# Designing a minibinder against an FAD-binding oxidoreductase

The target is an FAD-binding oxidoreductase from Pseudomonadota, possibly just one domain of the enzyme.

Target sequence: RLYPQPEAVSAAVCNFPTLDAAVQSVIGIIQMGVPVARVEFMDAASVRSVNLHSKLTLRETPLLVFEFHGSPAGVQEQAETVQAITAEHGGMDFEWA

Starting binder, 76 residues: MSEPHLDVMPDKKDPSRFTLTIYDENGRELIEIRGLTDEALEAFARGLAVNFPDAAIYVYDKTADGELVRVSEFHL

Folding the sequences together gives this model.
Amino acid sequence: RLYPQPEAVSAAVCNFPTLDAAVQSVIGIIQMGVPVARVEFMDAASVRSVNLHSKLTLRETPLLVFEFHGSPAGVQEQAETVQAITAEHGGMDFEWA
Amino acid sequence: MSEPHLDVMPDKKDPSRFTLTIYDENGRELIEIRGLTDEALEAFARGLAVNFPDAAIYVYDKTADGELVRVSEFHL
């Protein structure tokens, strides 16, 4: 190919009822071989701080942010796979764009 | 004969937090998790170690000059 394909970037966020649910979701992602570019963790106290500081109403539970890079189709596939894995482990409020 | 390993270091955005990175036996990064509290770091490290039972855990700290240096090594 004469030109590189544009890299798409997307992020997803998911709340979890427990820290263990977040851990099991990440383990599942690794086992499935999903090439997530980056994961960010927020504990419930940090989510509460964000709510207070930014006047938001996010669910105050452990939270993971996933970042996906790749082709548009690859990003969508990663997001959909991660959504299914997090749901299997009790993930809540999954949103991605 | 190489083995997977986990690297623990101070988080770049908040040095009171940690970044945990796991590598496969070829040195390829499998996942990087940022923003971990002490409690979360322990939970993720233990859960990941169950799935990589021979993995070494390397702990890094930052010198006054900003260089990362390994300060501990252990196995779970």

The target's site combines a helical face bearing L19, V23, V26, I27 and I30 with a strand running from R38 to M42, followed by D43 and S46. The binder pairs its third strand with that strand and lays its first helix against the helical face. All structures and outcomes here are predictions, with no binding measurements behind them.

Each mutant alters the baseline, the best binder so far, and its mutations are discarded unless it becomes the new baseline.

## 1. K13Y, A40M, F44L, N51Y

In the binder's helix, A40 meets target L19 and F41, F44 covers target A22, V23 and V26, and N51 hydrogen-bonds to target Q31. Loop residue K13 grazes target E40. How does this mutant fare?

It ranks lower. M40 adds target D43, L44 trades A22 for F41, Y51 still bonds to Q31, and Y13 makes no lasting contact. Binder A43 loses target L19, so the helix may sit less snugly, though no single mutation can be blamed.

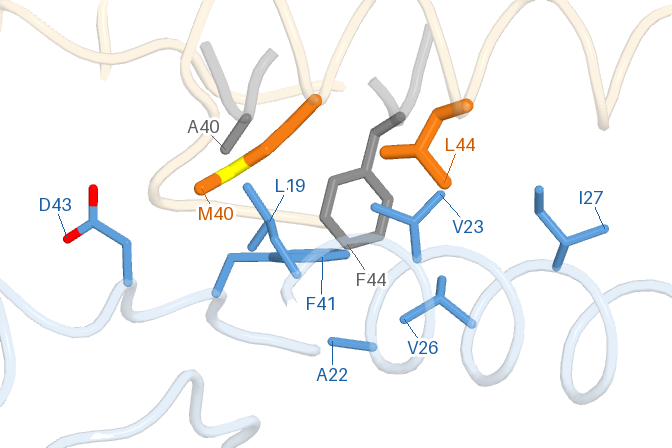
F44L and A40M near target L19, V23, V26 and F41, with old side chains gray, new ones orange and target residues blue. Each close-up shows one of several predicted models, with close polar atoms joined by dashes; the discussion ignores those that don't recur across predictions.

## 2. R34Y, A40W, F44L, F52R

Binder strand residue R34 lies over target R38 and E40, and loop residue F52 touches target I30. What happens when both change, along with helix contacts A40 and F44?

Computed binding goes down sharply. Y34 keeps the strand's backbone bonds, but R52 hardly reaches I30, and L44 touches target V26 and I27. W40 adds target V23 while binder E39 and A43 lose target L19, suggesting that tryptophan wedges the helix away.

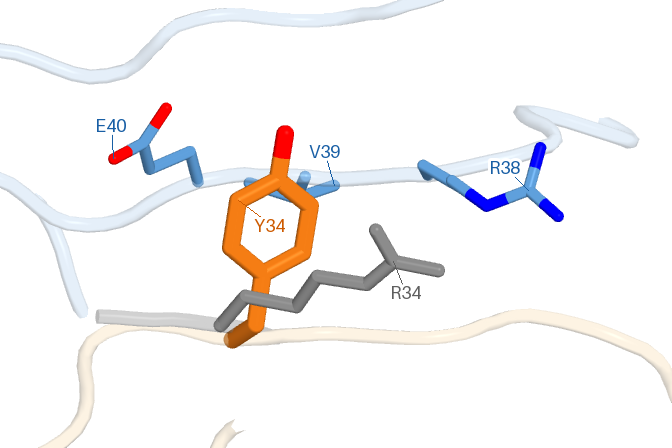
R34Y beside target R38, V39 and E40.

## 3. R17N, L30R, E32K, L36M

Binder loop residue R17 forms a salt bridge with target D43 and a hydrogen bond with S46. Along the binder's strand, L30 brushes target I30, E32 pairs with V39, and L36 rests on F41. What do these replacements do?

The mutant comes out behind in the prediction. R30 bonds to target I30's backbone and K32 stays paired, but N17 loses both polar links and M36 only skims F41. Either loss could contribute.

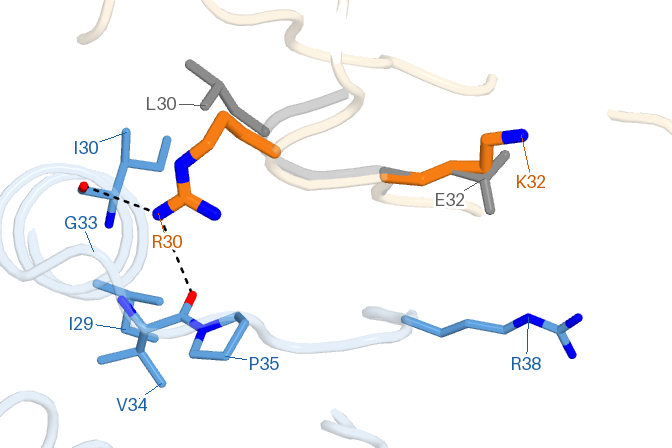
L30R and E32K near target I30 and R38.

## 4. G35N

Binder G35, in the pairing strand, makes only glancing contact with target F41. Does giving it a side chain matter?

Predicted affinity is about the same. N35 hydrogen-bonds to F41's backbone and leans on target E40, which binder R34 stops touching. The gain and loss may cancel.

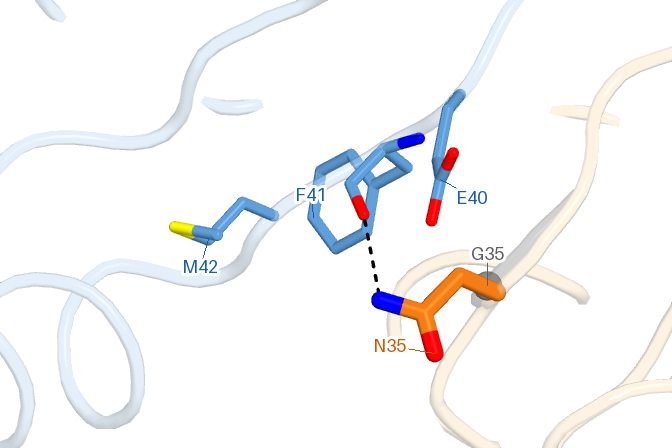
G35N beside target E40, F41 and M42.

## 5. I33F, L36F, G47V, N51W

Binder strand residues I33 and L36 contact target V39 and F41, respectively. In the binder's helix, G47 skims target V23 and I27, and N51 bonds to Q31. How does enlarging all four play out?

The mutant ranks far lower, and the prediction cannot place it reliably on the target. Crowding is plausible, but there are no trustworthy contacts to show where.

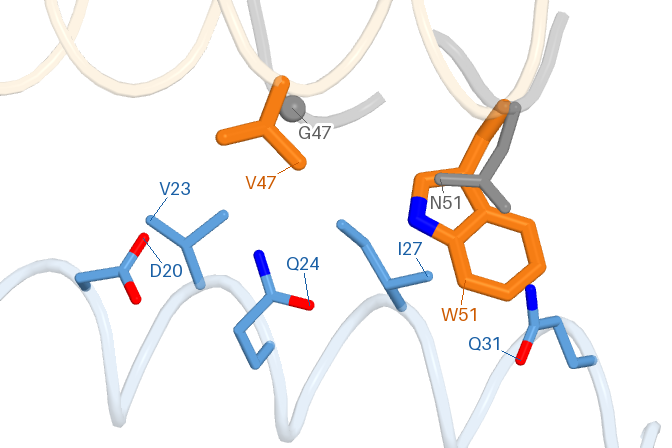
N51W and G47V, overlaid on the baseline's pose, near target V23, I27 and Q31.

## 6. K13Y, Y23V, F44W, A45Y

Binder F44 covers target A22, V23 and V26, K13 grazes target E40, and Y23 and A45 have no stable partners. Where does this combination land?

It ranks about level with the baseline. W44 additionally reaches target L19, F41 and L64, while the other new residues make no lasting contact. Binder R17 loses target D43 and S46, perhaps offsetting the broader hydrophobic coverage.

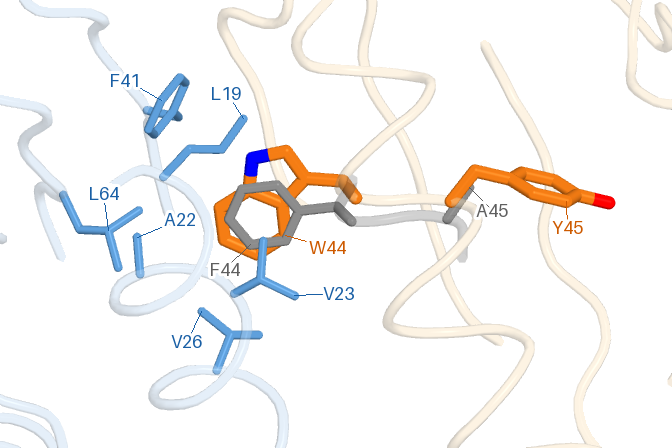
F44W and A45Y, with target L19, V23, V26, F41 and L64.

## 7. A64P

Binder A64 sits in a loop away from the target. What does proline do here?

Computed binding is essentially unchanged. P64 also stays clear of the interface, and the loop apparently accepts its restricted backbone.

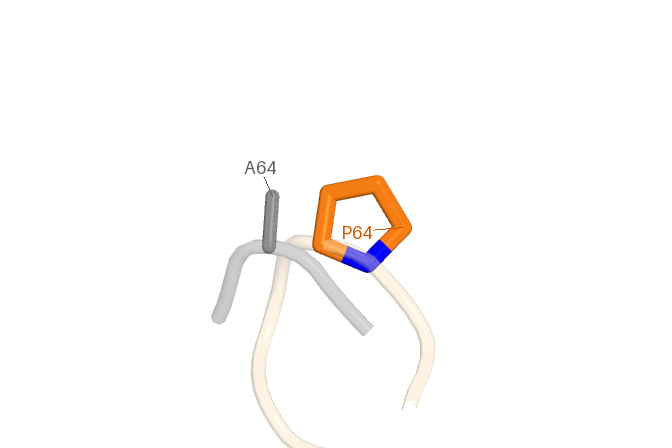
A64P, with no target residue close enough to draw.

## 8. F44T

Binder F44 presses its ring against target A22, V23 and V26. What follows from a small, polar replacement?

Predicted affinity is lower. T44 retains only a faint contact with V23. Threonine is probably too short to cover this hydrophobic patch.

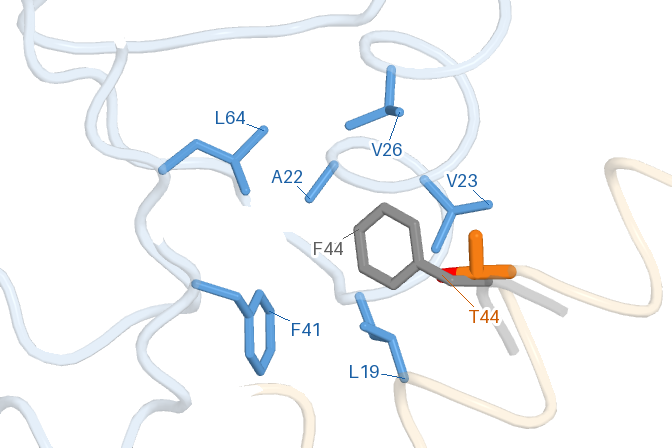
F44T facing target A22, V23 and V26.

## 9. G35N, A45K, F52Y, K62Y

Binder G35 brushes target F41 and F52 rests on target I30, while A45 in the helix and K62 in the fourth strand lack steady partners. How does this set compare?

It comes out ahead in the prediction and becomes the baseline, carrying all four mutations forward. N35 again bonds to F41's backbone, and binder L48 gains target I27. However, Y52 only grazes I30, binder N51 loses target Q31, and neither K45 nor Y62 engages the target. G35N alone was neutral, and the contacts leave the gain unexplained.

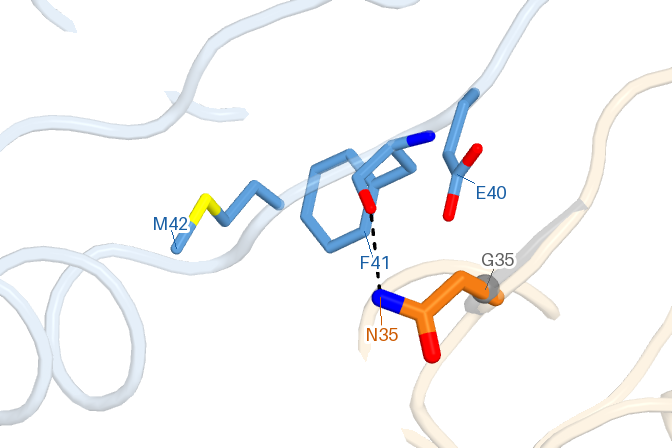
G35N with target E40, F41 and M42.

## 10. E32Y

Binder E32 pairs with target V39 through its backbone. What if its side chain becomes aromatic?

The ranking hardly moves. Y32 keeps the pairing and lies against target R38, while binder R34 switches to a salt bridge with target E40. A contact made by the backbone can plausibly tolerate this exchange.

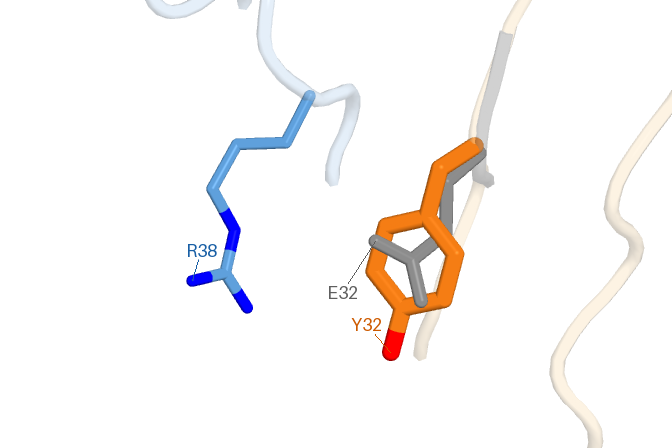
E32Y beside target R38.

## 11. A40Y

Binder A40 sits against target L19 and F41. How does tyrosine fare in its place?

The mutation is computed to be strongly unfavorable. Y40 touches the same two residues, but binder T37 loses target D43 and R17 loses its bond to target S46. The ring probably needs more room than this spot offers, consistent with the earlier methionine and tryptophan mutants.

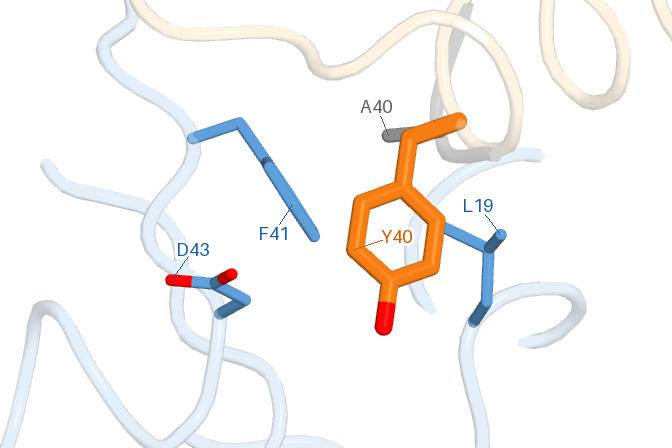
A40Y near target L19, F41 and D43.

## 12. I22V

Binder I22, in the second strand, just reaches target I30. What does removing one carbon do?

Predicted affinity stays about the same. V22 makes a similarly marginal contact, so that carbon probably contributes little.

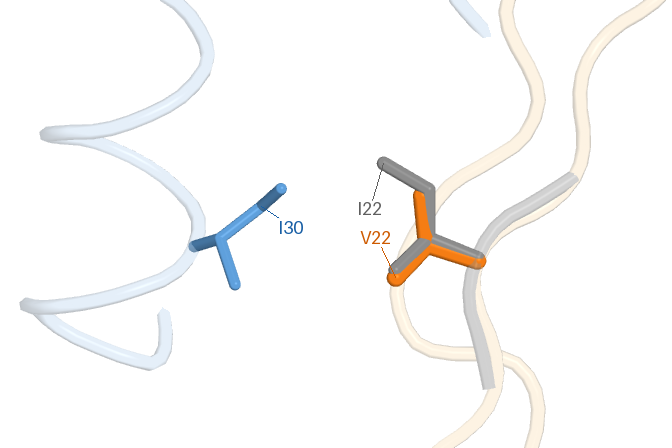
I22V near target I30.

## 13. T37S, A40D, F44M, G47A

Binder loop residue T37 touches target D43. Along the binder's helix, A40 meets target L19 and F41, F44 covers V23 and V26, and G47 skims V23, Q24 and I27. What is the combined effect?

Computed binding goes down. M44 keeps its partners and A47 contacts I27, but S37 loosens from D43. D40 loses L19 and places a negative charge near target D43, a likely liability, though it is not tested alone.

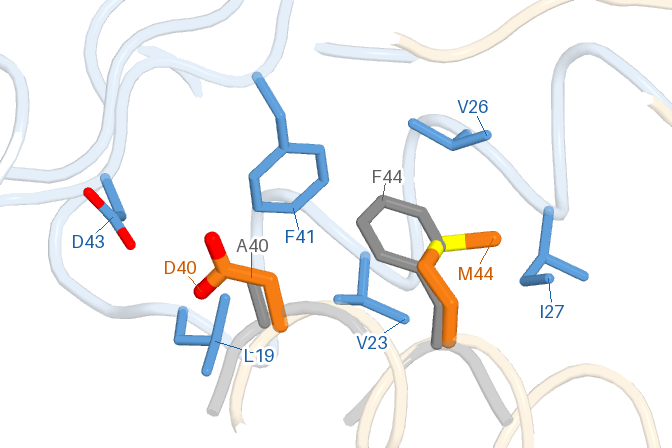
A40D and F44M near target L19, V23, V26, F41 and D43.

## 14. R17M, I33T, R34V, L36P

Binder R17 links to target D43 and S46. In the binder's strand, I33 touches target V39, R34 makes backbone bonds with V39 and F41, and L36 rests on F41. How does this mutant rank?

It ranks far lower, and the binder settles in a different position. M17 and V34 lose hold of the target, T33 bonds to F41's backbone, and P36 only brushes D43. Proline lacks a backbone NH and may distort the strand, although the other mutations could share responsibility.

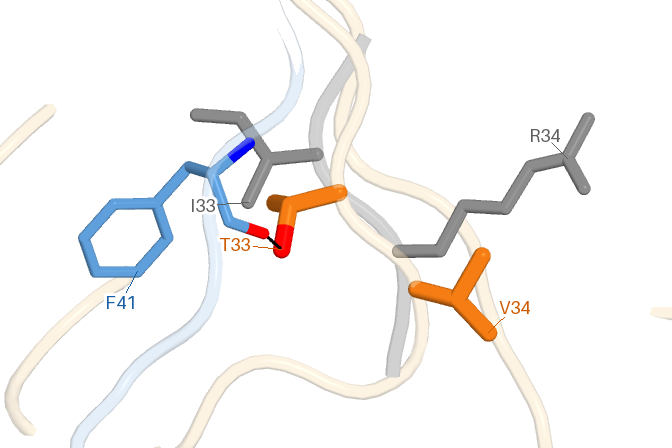
R34V and I33T near target F41, with the old binder overlaid on the new pose.

## 15. I22L, E32R, L36I, E39R

Binder I22 grazes target I30, E32 pairs with target V39, L36 contacts target F41, and helix residue E39 lies against target L19. What comes of these swaps?

The mutant falls behind in the prediction. All four new residues touch those partners only lightly, and binder R17 loses its salt bridge. R32 may be repelled by target R38, weakening the pairing that tyrosine preserved.

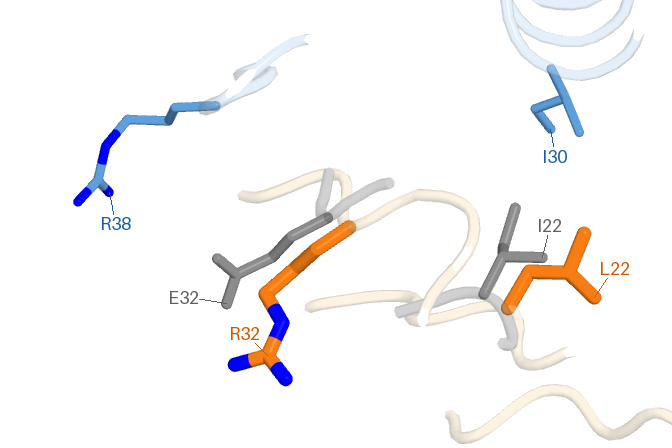
E32R and I22L near target R38 and I30.

## 16. V50E

Binder V50 lies in the helix without a stable target contact. What happens when it becomes acidic?

Predicted affinity is higher, and V50E joins the baseline. E50 sits near target D20, a like-charge pairing that cannot explain the gain. The benefit may be indirect: binder N51 now bonds to target Q24 and touches I27, suggesting a better-seated helix.

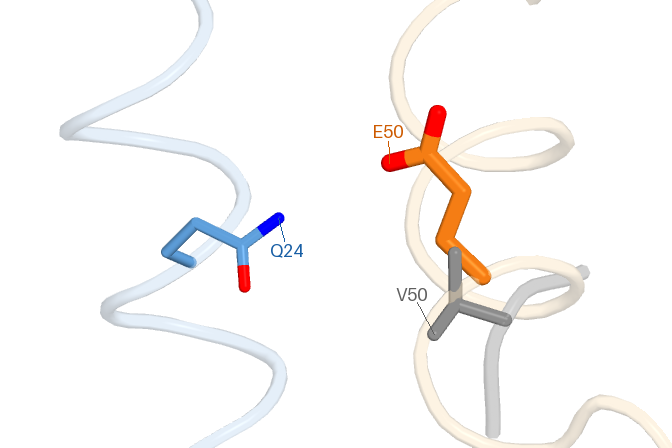
V50E near target Q24.

## 17. I22T, R34E, G47E, N51V

Binder I22 brushes target I30, R34 lies against target R38, G47 skims the target helix, and N51 contacts target Q24 and I27. How does this set perform?

Computed binding goes down steeply. E34 forms a salt bridge with R38 but approaches acidic target E40. E47 contacts V23 and I27 and bonds to Q24, V51 moves to Q31, and T22 loses contact. Charge against the hydrophobic face may outweigh the new bonds, but the causes cannot be separated.

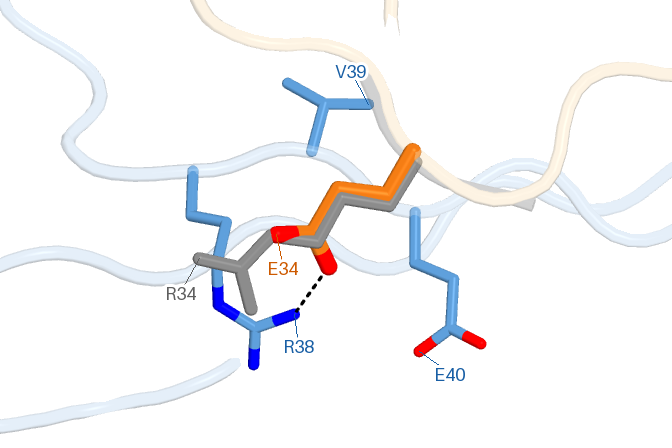
R34E beside target R38, V39 and E40.

## 18. F44M

Binder F44 covers target V23 and V26. How does a flexible hydrophobic side chain compare?

The mutation is computed to be unfavorable. M44 touches both valines, but binder N51 shifts its bond from target Q24 to Q31. A broad, rigid ring probably fills this patch better.

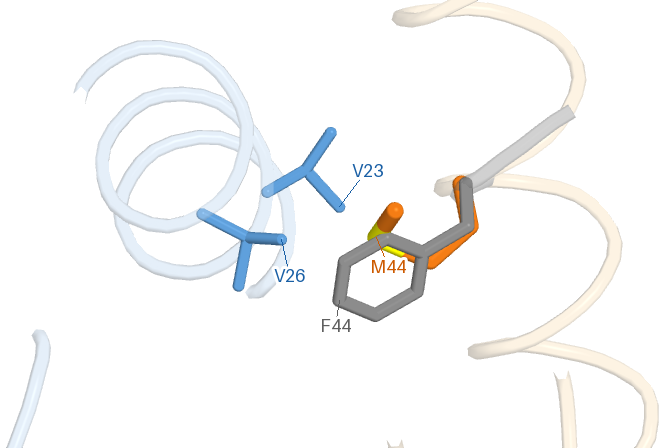
F44M against target V23 and V26.

## What the target wants

The best design is mutant 16, carrying G35N, A45K, V50E, F52Y and K62Y. It ranks far higher than the start, with a confidently predicted interface.

Final sequence: MSEPHLDVMPDKKDPSRFTLTIYDENGRELIEIRNLTDEALEAFKRGLAENYPDAAIYVYDYTADGELVRVSEFHL

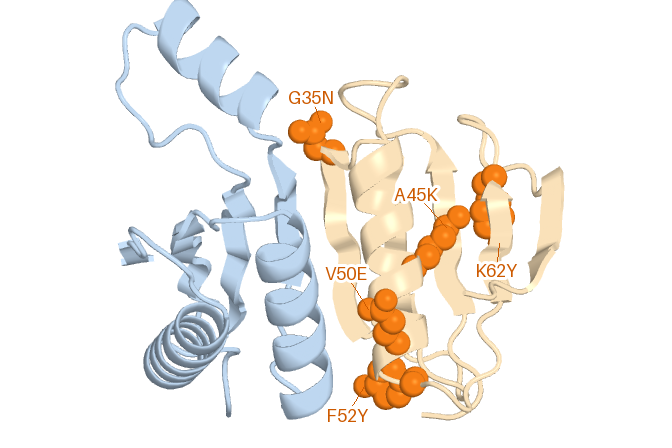
The final complex, with the target pale blue, the binder pale orange and mutated side chains as orange spheres.

The predictions favor a binder strand whose positions 32 and 34 pair with target V39 and F41, supported by hydrophobic I31, I33 and L36. On the binder's helix, they favor small alanine at 40, against target L19 and F41, and an aromatic ring at 44, over target V23 and V26. The best design also keeps binder R17 linked to target D43 and S46, and has binder E50 beside an N51 that bonds to target Q24.

The clearest things to avoid are bulk at binder position 40 and threonine or methionine at 44. Evidence from combined mutations also cautions against acid at 40, larger residues at 47 and disruption of the pairing strand.